# Reading a nanobody interface with a DUF2969 protein

The target is a DUF2969 domain-containing protein from Carnobacteriaceae: MGKRNKQIEVEINETKKNTADYTELELVVRKKVIGKIMQKADGPISVEFKTGKKRTARSIDEGIQLIIEDYNLHDE

The starting binder is a nanobody: EVQLVESGGGLVQPGRSLTLSCAASGFTISGTLMGWYRQAPGKQRELVAAISDKLFYYADSVKGRFTISRDNAKNSIYLQMNSLRPEDTALYYCAAYDSSRGRTYWGQGTQVTVSS

Predicted structure:
Amino acid sequence: MGKRNKQIEVEINETKKNTADYTELELVVRKKVIGKIMQKADGPISVEFKTGKKRTARSIDEGIQLIIEDYNLHDE
Amino acid sequence: EVQLVESGGGLVQPGRSLTLSCAASGFTISGTLMGWYRQAPGKQRELVAAISDKLFYYADSVKGRFTISRDNAKNSIYLQMNSLRPEDTALYYCAAYDSSRGRTYWGQGTQVTVSS
Repeated sequence: MGKRNKQIEVEINETKKNTADYTELELVVRKKVIGKIMQKADGPISVEFKTGKKRTARSIDEGIQLIIEDYNLHDE
Repeated sequence: EVQLVESGGGLVQPGRSLTLSCAASGFTISGTLMGWYRQAPGKQRELVAAISDKLFYYADSVKGRFTISRDNAKNSIYLQMNSLRPEDTALYYCAAYDSSRGRTYWGQGTQVTVSS
């Protein structure tokens, strides 16, 4: 029995802006950025959605969930 | 009332496999983003995998070893965990993201222990 994955993978990539004290991650679906997560050193974690809307998150993992959830609701 | 009930945890040796199940009631998982989180003692809870009708996600630490799946007819999601390592030891939680209310529902967790 062959199984096909109907869902599309969300990938996470570090951008070229990453440094020792700056983290920037992009979430990508079908080679399009659907959101970003940014953090200076130990500072607040900032989440930017595909729409450009921003908020803070309590962790990188929460940021990932928020971006995926937002995309799941608003995109086909 | 919304309930998520995890099962399938246990004590296994490194390199072995386990399948976790999460049965949902009080809502239909169709159209919902579902996920598995884990929390080791003294650590923050971390996202392991997520799945919806459209999308799936795996943390880098589990890619190639874990598979999340869903069965809408059984209103359940699963986590197949292969090639288990001691660092996979944690309490594993099922989560459902209710966007209409802006809240997340959590199960009680099922313990996975990987030890020689």

The site combines a target helix, including Asp61, Gln65, Ile68 and Glu69, with a loop running from Gln7 to Val10. The binder's CDR2 lies along that loop and reaches the helix, which also meets CDR1, CDR3 and the framework. Numbering is sequential along each chain and follows no antibody scheme.

All structures and binding effects here are computed, not measured. Each candidate is built on the best design so far, and its changes carry forward only where stated.

## S99R

Problem: How does S99R alter the way the binder recognises the target?

Solution: Predicted recognition is essentially unchanged. In CDR3, arginine rests against target Leu73 just as serine does, and its charge finds no partner.

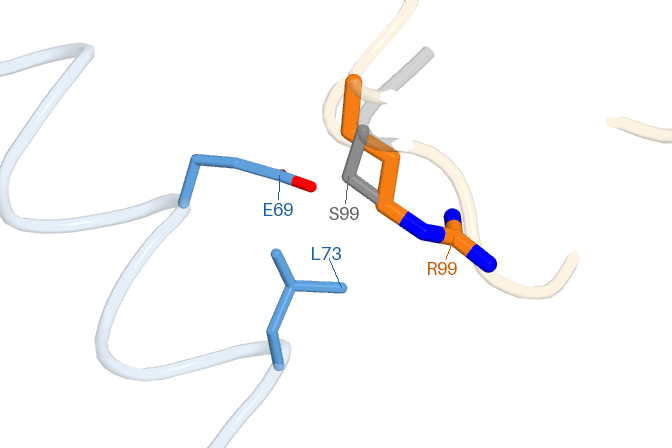
S99R near target Glu69 and Leu73, with the old side chain gray, the new one orange and target residues blue. Dashes in these pictures mark polar contacts in a single prediction; the text follows the consensus of the predictions, so the two can differ.

## K54Y/Y57M

Problem: Any binding penalty from K54Y/Y57M?

Solution: Yes, a penalty is predicted. Binder Lys54 normally hydrogen-bonds to the target backbone at Asn72 and Asp75, while Tyr57 covers target Val10, Ile12, Ile64 and Ile68. The candidate cannot be placed reliably, so neither CDR2 change can be singled out.

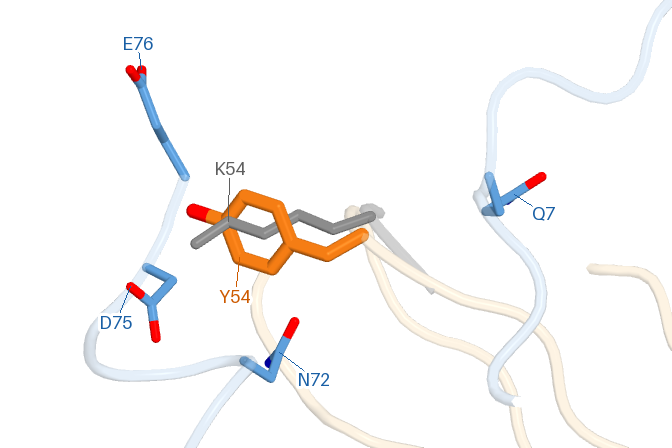
K54Y overlaid on the earlier pose, near target Asn72 and Asp75.

## T32H/F56R/G102D

Problem: Does the T32H/F56R/G102D candidate bind more tightly than the best design so far?

Solution: Yes, it is predicted to, and all three changes carry forward. In CDR3, Asp102 forms a salt bridge with target Arg55, where glycine offered nothing. Binder Arg56 keeps phenylalanine's backbone pairing with target Ile8 and Val10 and adds a hydrogen bond to the Gln7 backbone. Position 32 in CDR1 has no lasting contact either way. The new polar links plausibly help, though their effects cannot be separated.

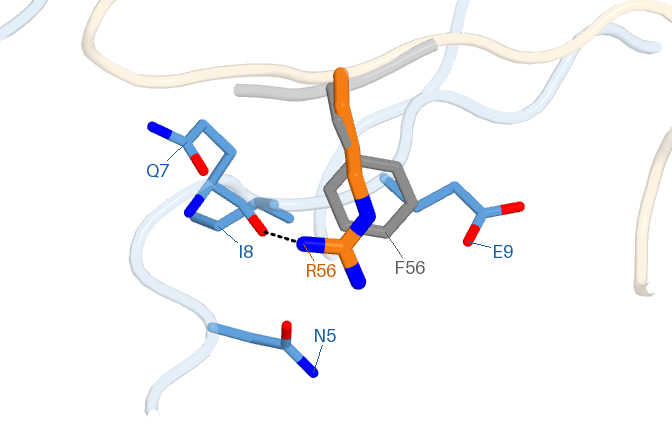
F56R beside target Gln7, Ile8 and Glu9.

## D53T/Y58H

Problem: Could D53T/Y58H cost the binder some of its grip?

Solution: No, the modelled grip stays about as before. Binder Thr53 keeps a backbone hydrogen bond to target Asn72 and adds one to Gln7. His58 hydrogen-bonds to target Glu9, where tyrosine simply packed. Binder Ser52 loses its bond to Asn72, so gains and losses may cancel.

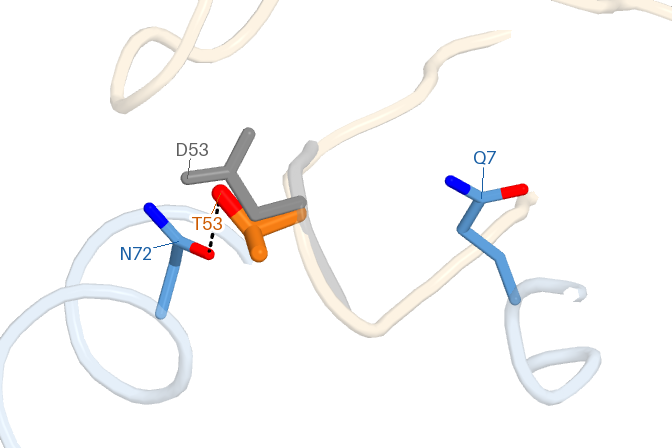
D53T beside target Gln7 and Asn72.

## K54I/Y58I

Problem: What is the impact of K54I/Y58I on binding strength?

Solution: Predicted strength decreases. Binder Ile54 retains backbone pairing with target Ile8 but cannot reproduce lysine's salt bridge to Asp75 or hydrogen bond to Asn72. Position 58 lets go of target Glu9, and the binder shifts. Losing lysine's long, charged reach is a plausible cause.

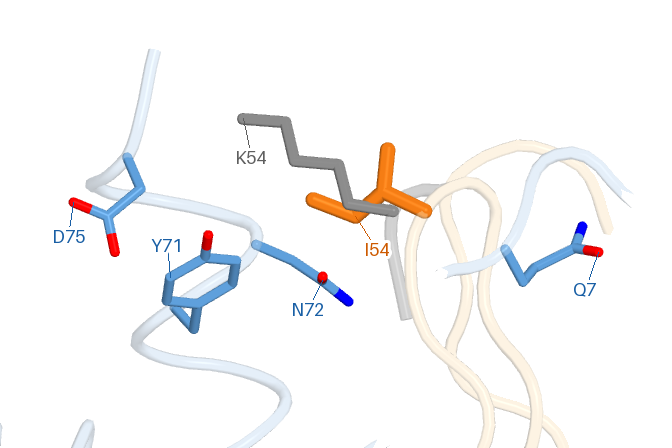
K54I near target Tyr71, Asn72 and Asp75.

## H32V/S52N/L55Y

Problem: How does H32V/S52N/L55Y alter recognition of the target?

Solution: Predicted recognition worsens sharply. Beforehand, binder His32 has no stable contact, Ser52 hydrogen-bonds to target Asn72, and Leu55 nestles among target Ile8, Val10, Val29, Ile68 and Tyr71. Larger residues at 52 and 55 may crowd this region, but there is no dependable model of the complex to confirm it.

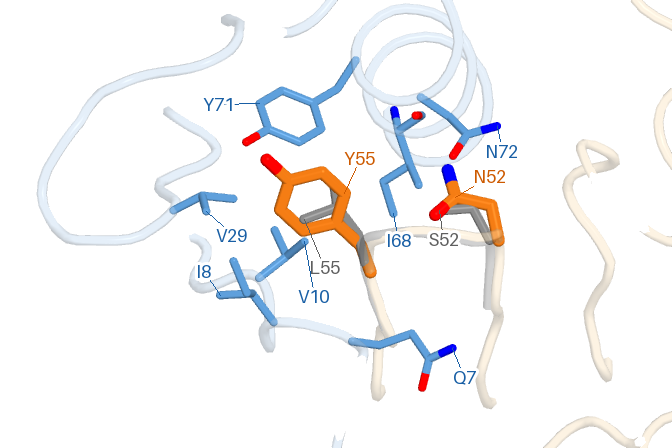
S52N/L55Y overlaid on the earlier pose, near target Val10, Ile68 and Asn72.

## K54N/L55I/D102E

Problem: Any binding penalty from K54N/L55I/D102E?

Solution: Yes, a large computed penalty. Binder Asn54 keeps only the backbone pairing, Ile55 loses leucine's contact with target Ile8, and Glu102 misses the salt bridge to target Arg55. Two of these changes look conservative, so side-chain length and branching may matter, although the blame cannot be divided.

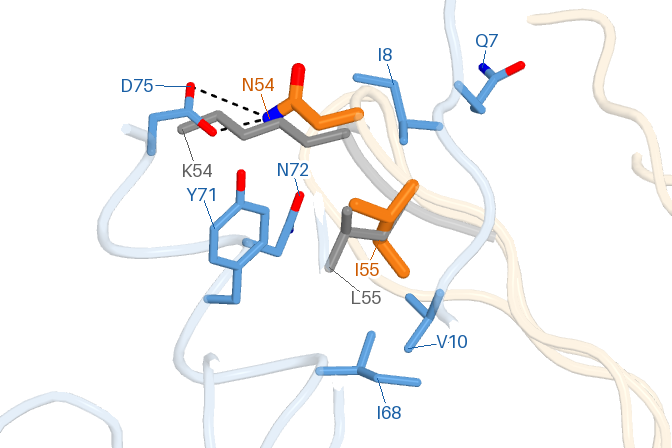
K54N/L55I near target Ile8, Tyr71 and Asp75.

## R56K

Problem: Does the R56K candidate bind more tightly than the best design so far?

Solution: No, it is expected to bind about as tightly. Binder Lys56 loses arginine's hydrogen bond to the target Gln7 backbone, yet still lies against Gln7 and Glu9 and pairs with Ile8 and Val10. That side-chain bond appears dispensable.

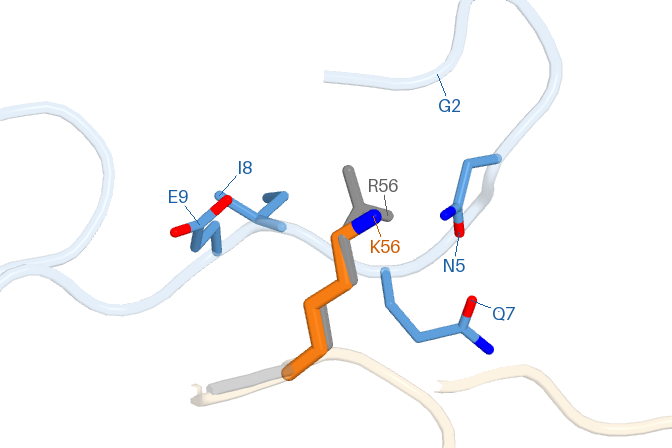
R56K beside target Gln7, Ile8 and Glu9.

## D53V/R56F/Y57T

Problem: Could D53V/R56F/Y57T cost the binder some grip?

Solution: Yes, the predicted grip loosens greatly, and no trustworthy binding arrangement emerges. The starting binder accommodates Phe56, which casts suspicion on the other changes. Threonine may be too short to replace Tyr57 against target Ile12, Ile64 and Ile68, while valine could disturb Asp53's backbone bond to target Asn72.

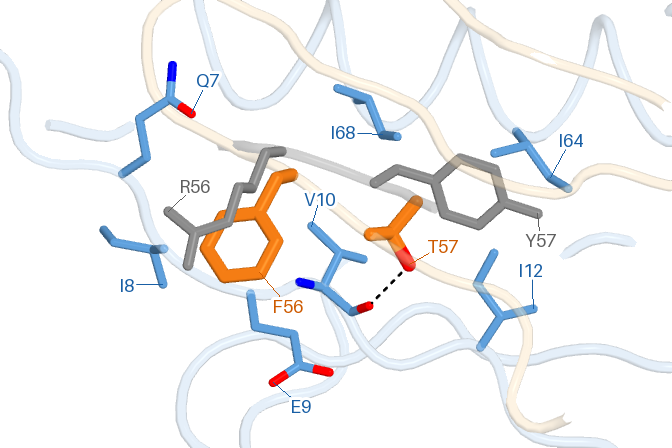
R56F/Y57T near target Glu9, Ile12, Ile64 and Ile68.

## Y58A

Problem: What is the impact of Y58A on binding strength?

Solution: Computed strength is largely unaffected. Removing the ring ends its contact with target Glu9, and binder Lys54 loses its salt bridge to target Asp75. Neither interaction seems essential.

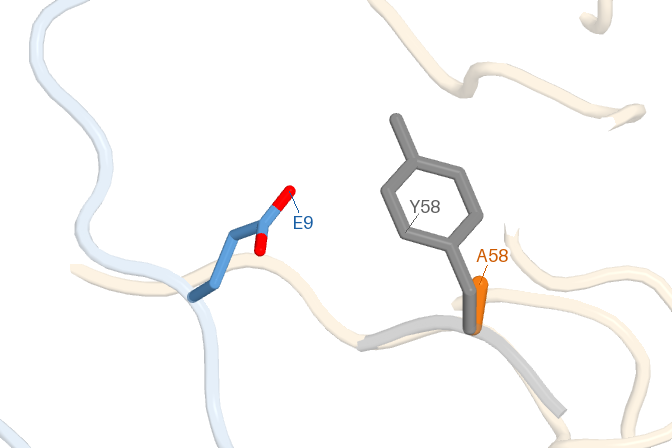
Y58A beside target Glu9.

## L55F

Problem: How does L55F alter recognition of the target?

Solution: Recognition worsens in the prediction. Binder Phe55 keeps most of leucine's neighbours but trades hydrophobic target Ile68 for polar Asn72 and Asp75. Backbone bonds from binder Gly31 and Asp53 to Asn72 also disappear. The ring probably fits this pocket less well than leucine.

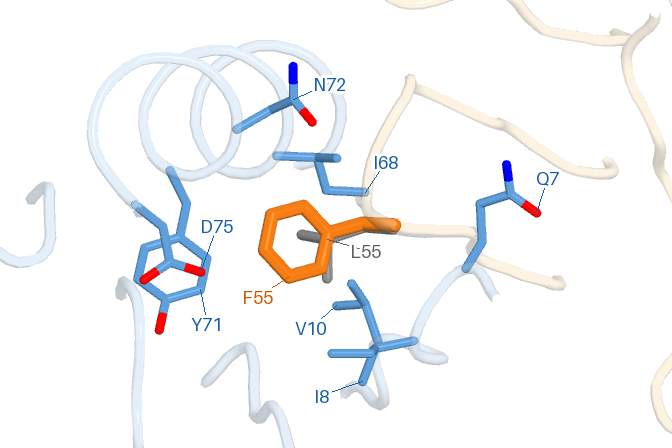
L55F among target Val10, Ile68, Tyr71 and Asn72.

## S52Y/Y57F/S99M

Problem: Any binding penalty from S52Y/Y57F/S99M?

Solution: Yes, a severe one is predicted. The binder gains a bulky ring where Ser52 bonds to target Asn72, loses Tyr57's hydroxyl, and lengthens residue 99 beside target Glu69. Crowding at 52 is plausible, but the candidate's placement is too uncertain to show it.

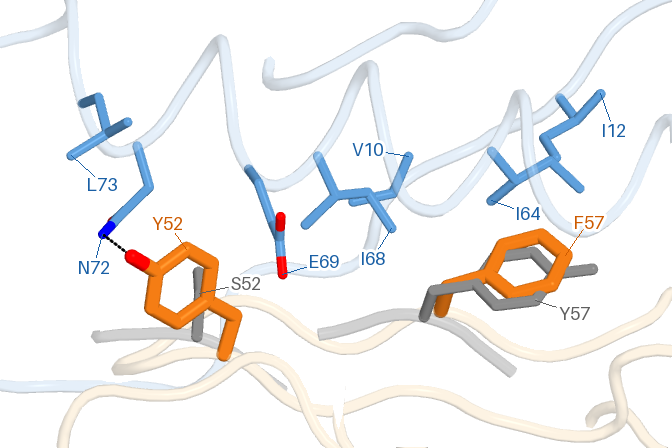
S52Y/Y57F near target Ile64, Ile68 and Asn72.

## L33S

Problem: Does the L33S candidate bind more tightly than the best design so far?

Solution: Yes, tighter binding is predicted, and L33S carries forward. In CDR1, serine preserves leucine's contacts with target Gln65, Ile68 and Glu69, adding a side-chain hydrogen bond to Gln65 and a backbone one to Glu69. Binder Tyr37 now packs against target Asp61 and Gln65, and Ser52 bonds to the Ile68 backbone. A small hydroxyl group seems to suit this partly polar helix face.

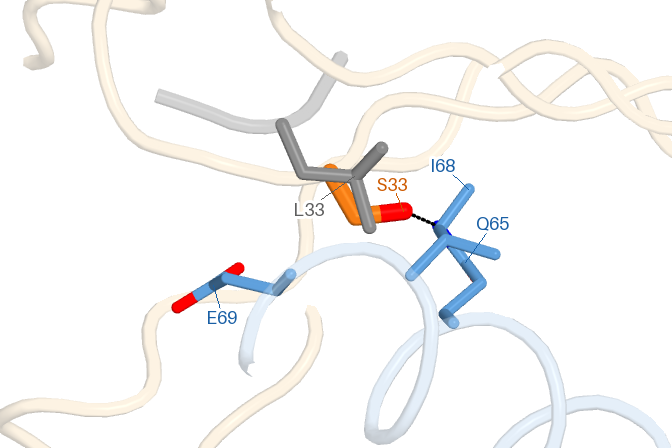
L33S beside target Gln65, Ile68 and Glu69.

## D53N/Y97V

Problem: Could D53N/Y97V cost the binder some grip?

Solution: No, the expected grip is much as before. Binder Asn53 only grazes target Gln7 and Asn72, where Asp53 made backbone bonds. In CDR3, Val97 exchanges tyrosine's contacts with target Arg55, Glu62, Leu66 and Glu69 for Gln65. New hydrogen bonds from binder Ser33 to Gln65 and Thr104 to Glu62 may compensate.

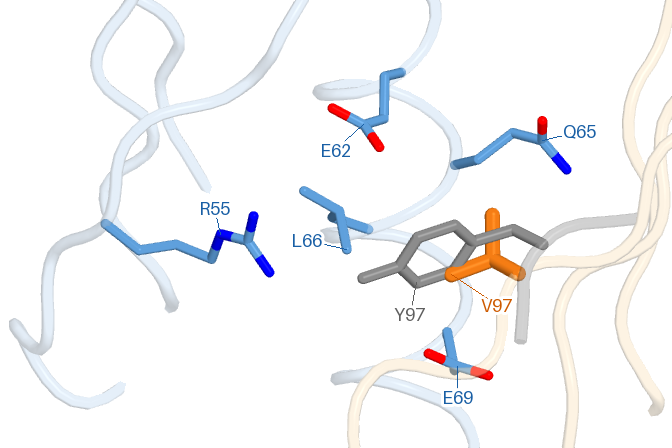
Y97V near target Arg55, Gln65 and Leu66.

## L55Y/R56N

Problem: What is the impact of L55Y/R56N on binding strength?

Solution: Modelled strength decreases. Binder Tyr55 gains a hydrogen bond to target Asp75 but, like phenylalanine, leaves Ile68, as do binder Ser33 and Ser52. Asn56 keeps the backbone pairing while losing contact with target Gln7. Uncovering Ile68 may outweigh the polar gain.

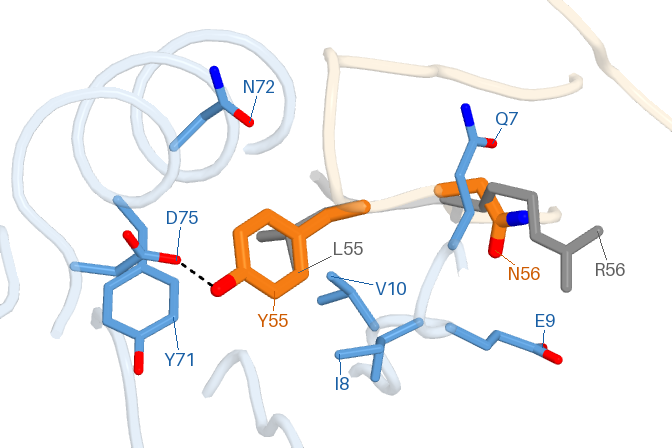
L55Y/R56N near target Gln7, Tyr71 and Asp75.

## L55Y

Problem: How does L55Y alone alter recognition of the target?

Solution: Predicted recognition worsens greatly. Binder Tyr55 abandons target Ile8, Val10, Val29 and Tyr71 and lies against Ile12, Ile64 and Ile68. The pocket again seems ill suited to a ring. The contacts do not explain why the loss is milder alongside R56N.

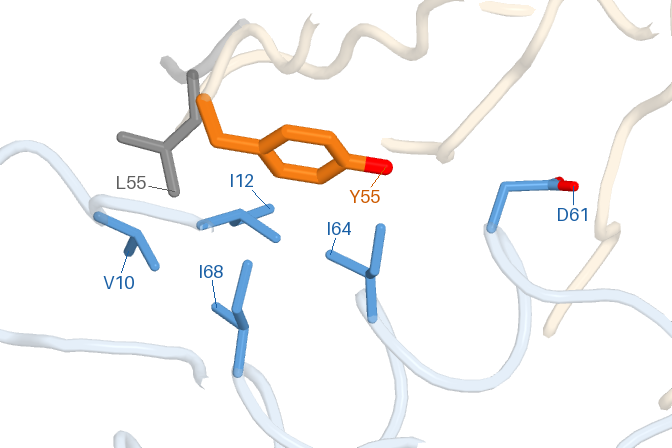
L55Y near target Ile12, Ile64 and Ile68, with the old binder overlaid on the new pose.

## Y58D/Y97L

Problem: Any binding penalty from Y58D/Y97L?

Solution: None; the prediction is a bonus, and both changes carry forward. Binder Leu97 gives up tyrosine's contacts with target Arg55 and Glu62, keeps Leu66 and Glu69, and adds Gln65, perhaps fitting the helix better. Binder Asp58 sits near the like-charged target Glu9, normally a drawback, but binder Lys63 now forms a salt bridge with Glu9 that may offset it. Neither change is tested alone.

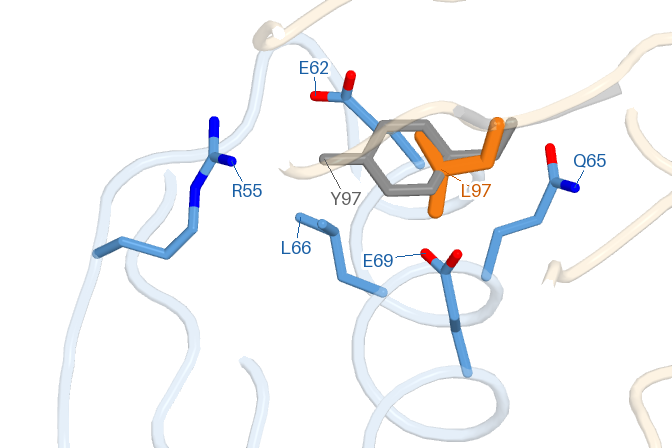
Y97L beside target Gln65, Leu66 and Glu69.

## S99L/T104V

Problem: Does the S99L/T104V candidate bind more tightly than the best design so far?

Solution: No, it is predicted to bind less tightly. Binder Leu99 replaces serine's side-chain hydrogen bond to target Glu69 with a backbone bond and lies against acidic Glu69 and Asp70. Position 104 remains peripheral. Binder Asp98 approaches Glu69, while Ser33 and Ser52 lose target Ile68. Charge repulsion and a greasy residue on an acidic surface may both contribute.

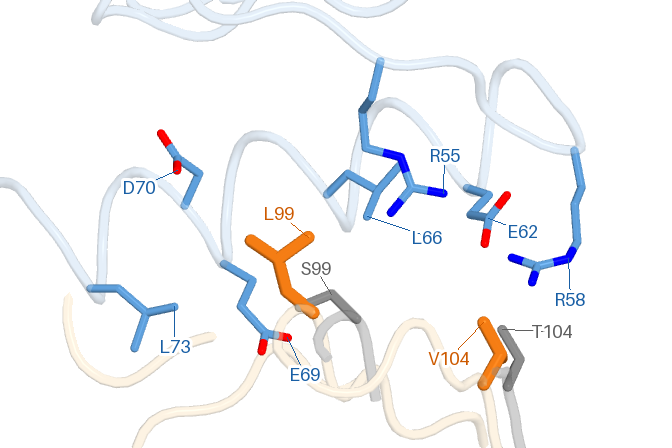
S99L/T104V near target Glu62, Glu69 and Asp70.

## T32H/L33S/F56R/Y58D/Y97L/G102D

The best design overall, predicted to bind far better than the start, is: EVQLVESGGGLVQPGRSLTLSCAASGFTISGHSMGWYRQAPGKQRELVAAISDKLRYDADSVKGRFTISRDNAKNSIYLQMNSLRPEDTALYYCAALDSSRDRTYWGQGTQVTVSS

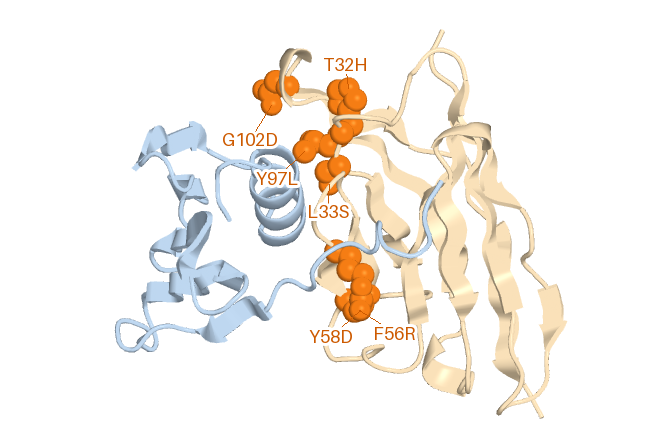
The final complex, with the target pale blue, the binder pale orange and side chains that differ from the start as orange spheres.

## What this target wants

The predictions favor a CDR2 whose backbone at 54 and 56 pairs with target Ile8 and Val10, with Leu55 filling the pocket between loop and helix. Arginine or lysine serves at binder position 56, and 58 accepts varied residues. Binder Ser52, Lys54 and Tyr57 look worth keeping, though their replacements all come with other changes.

Along the helix, the predictions favor a small, polar Ser33 on the binder facing target Gln65, supported by framework Tyr37 and Leu47. In CDR3, the best combination offers aliphatic Leu97 to the helix, Ser99 to target Glu69, and acidic Asp102 to target Arg55 and Arg58.

The clearest thing to avoid is an aromatic ring at binder position 55. More tentatively, the predictions argue against bulk at 52 and against making 99 and 104 hydrophobic together.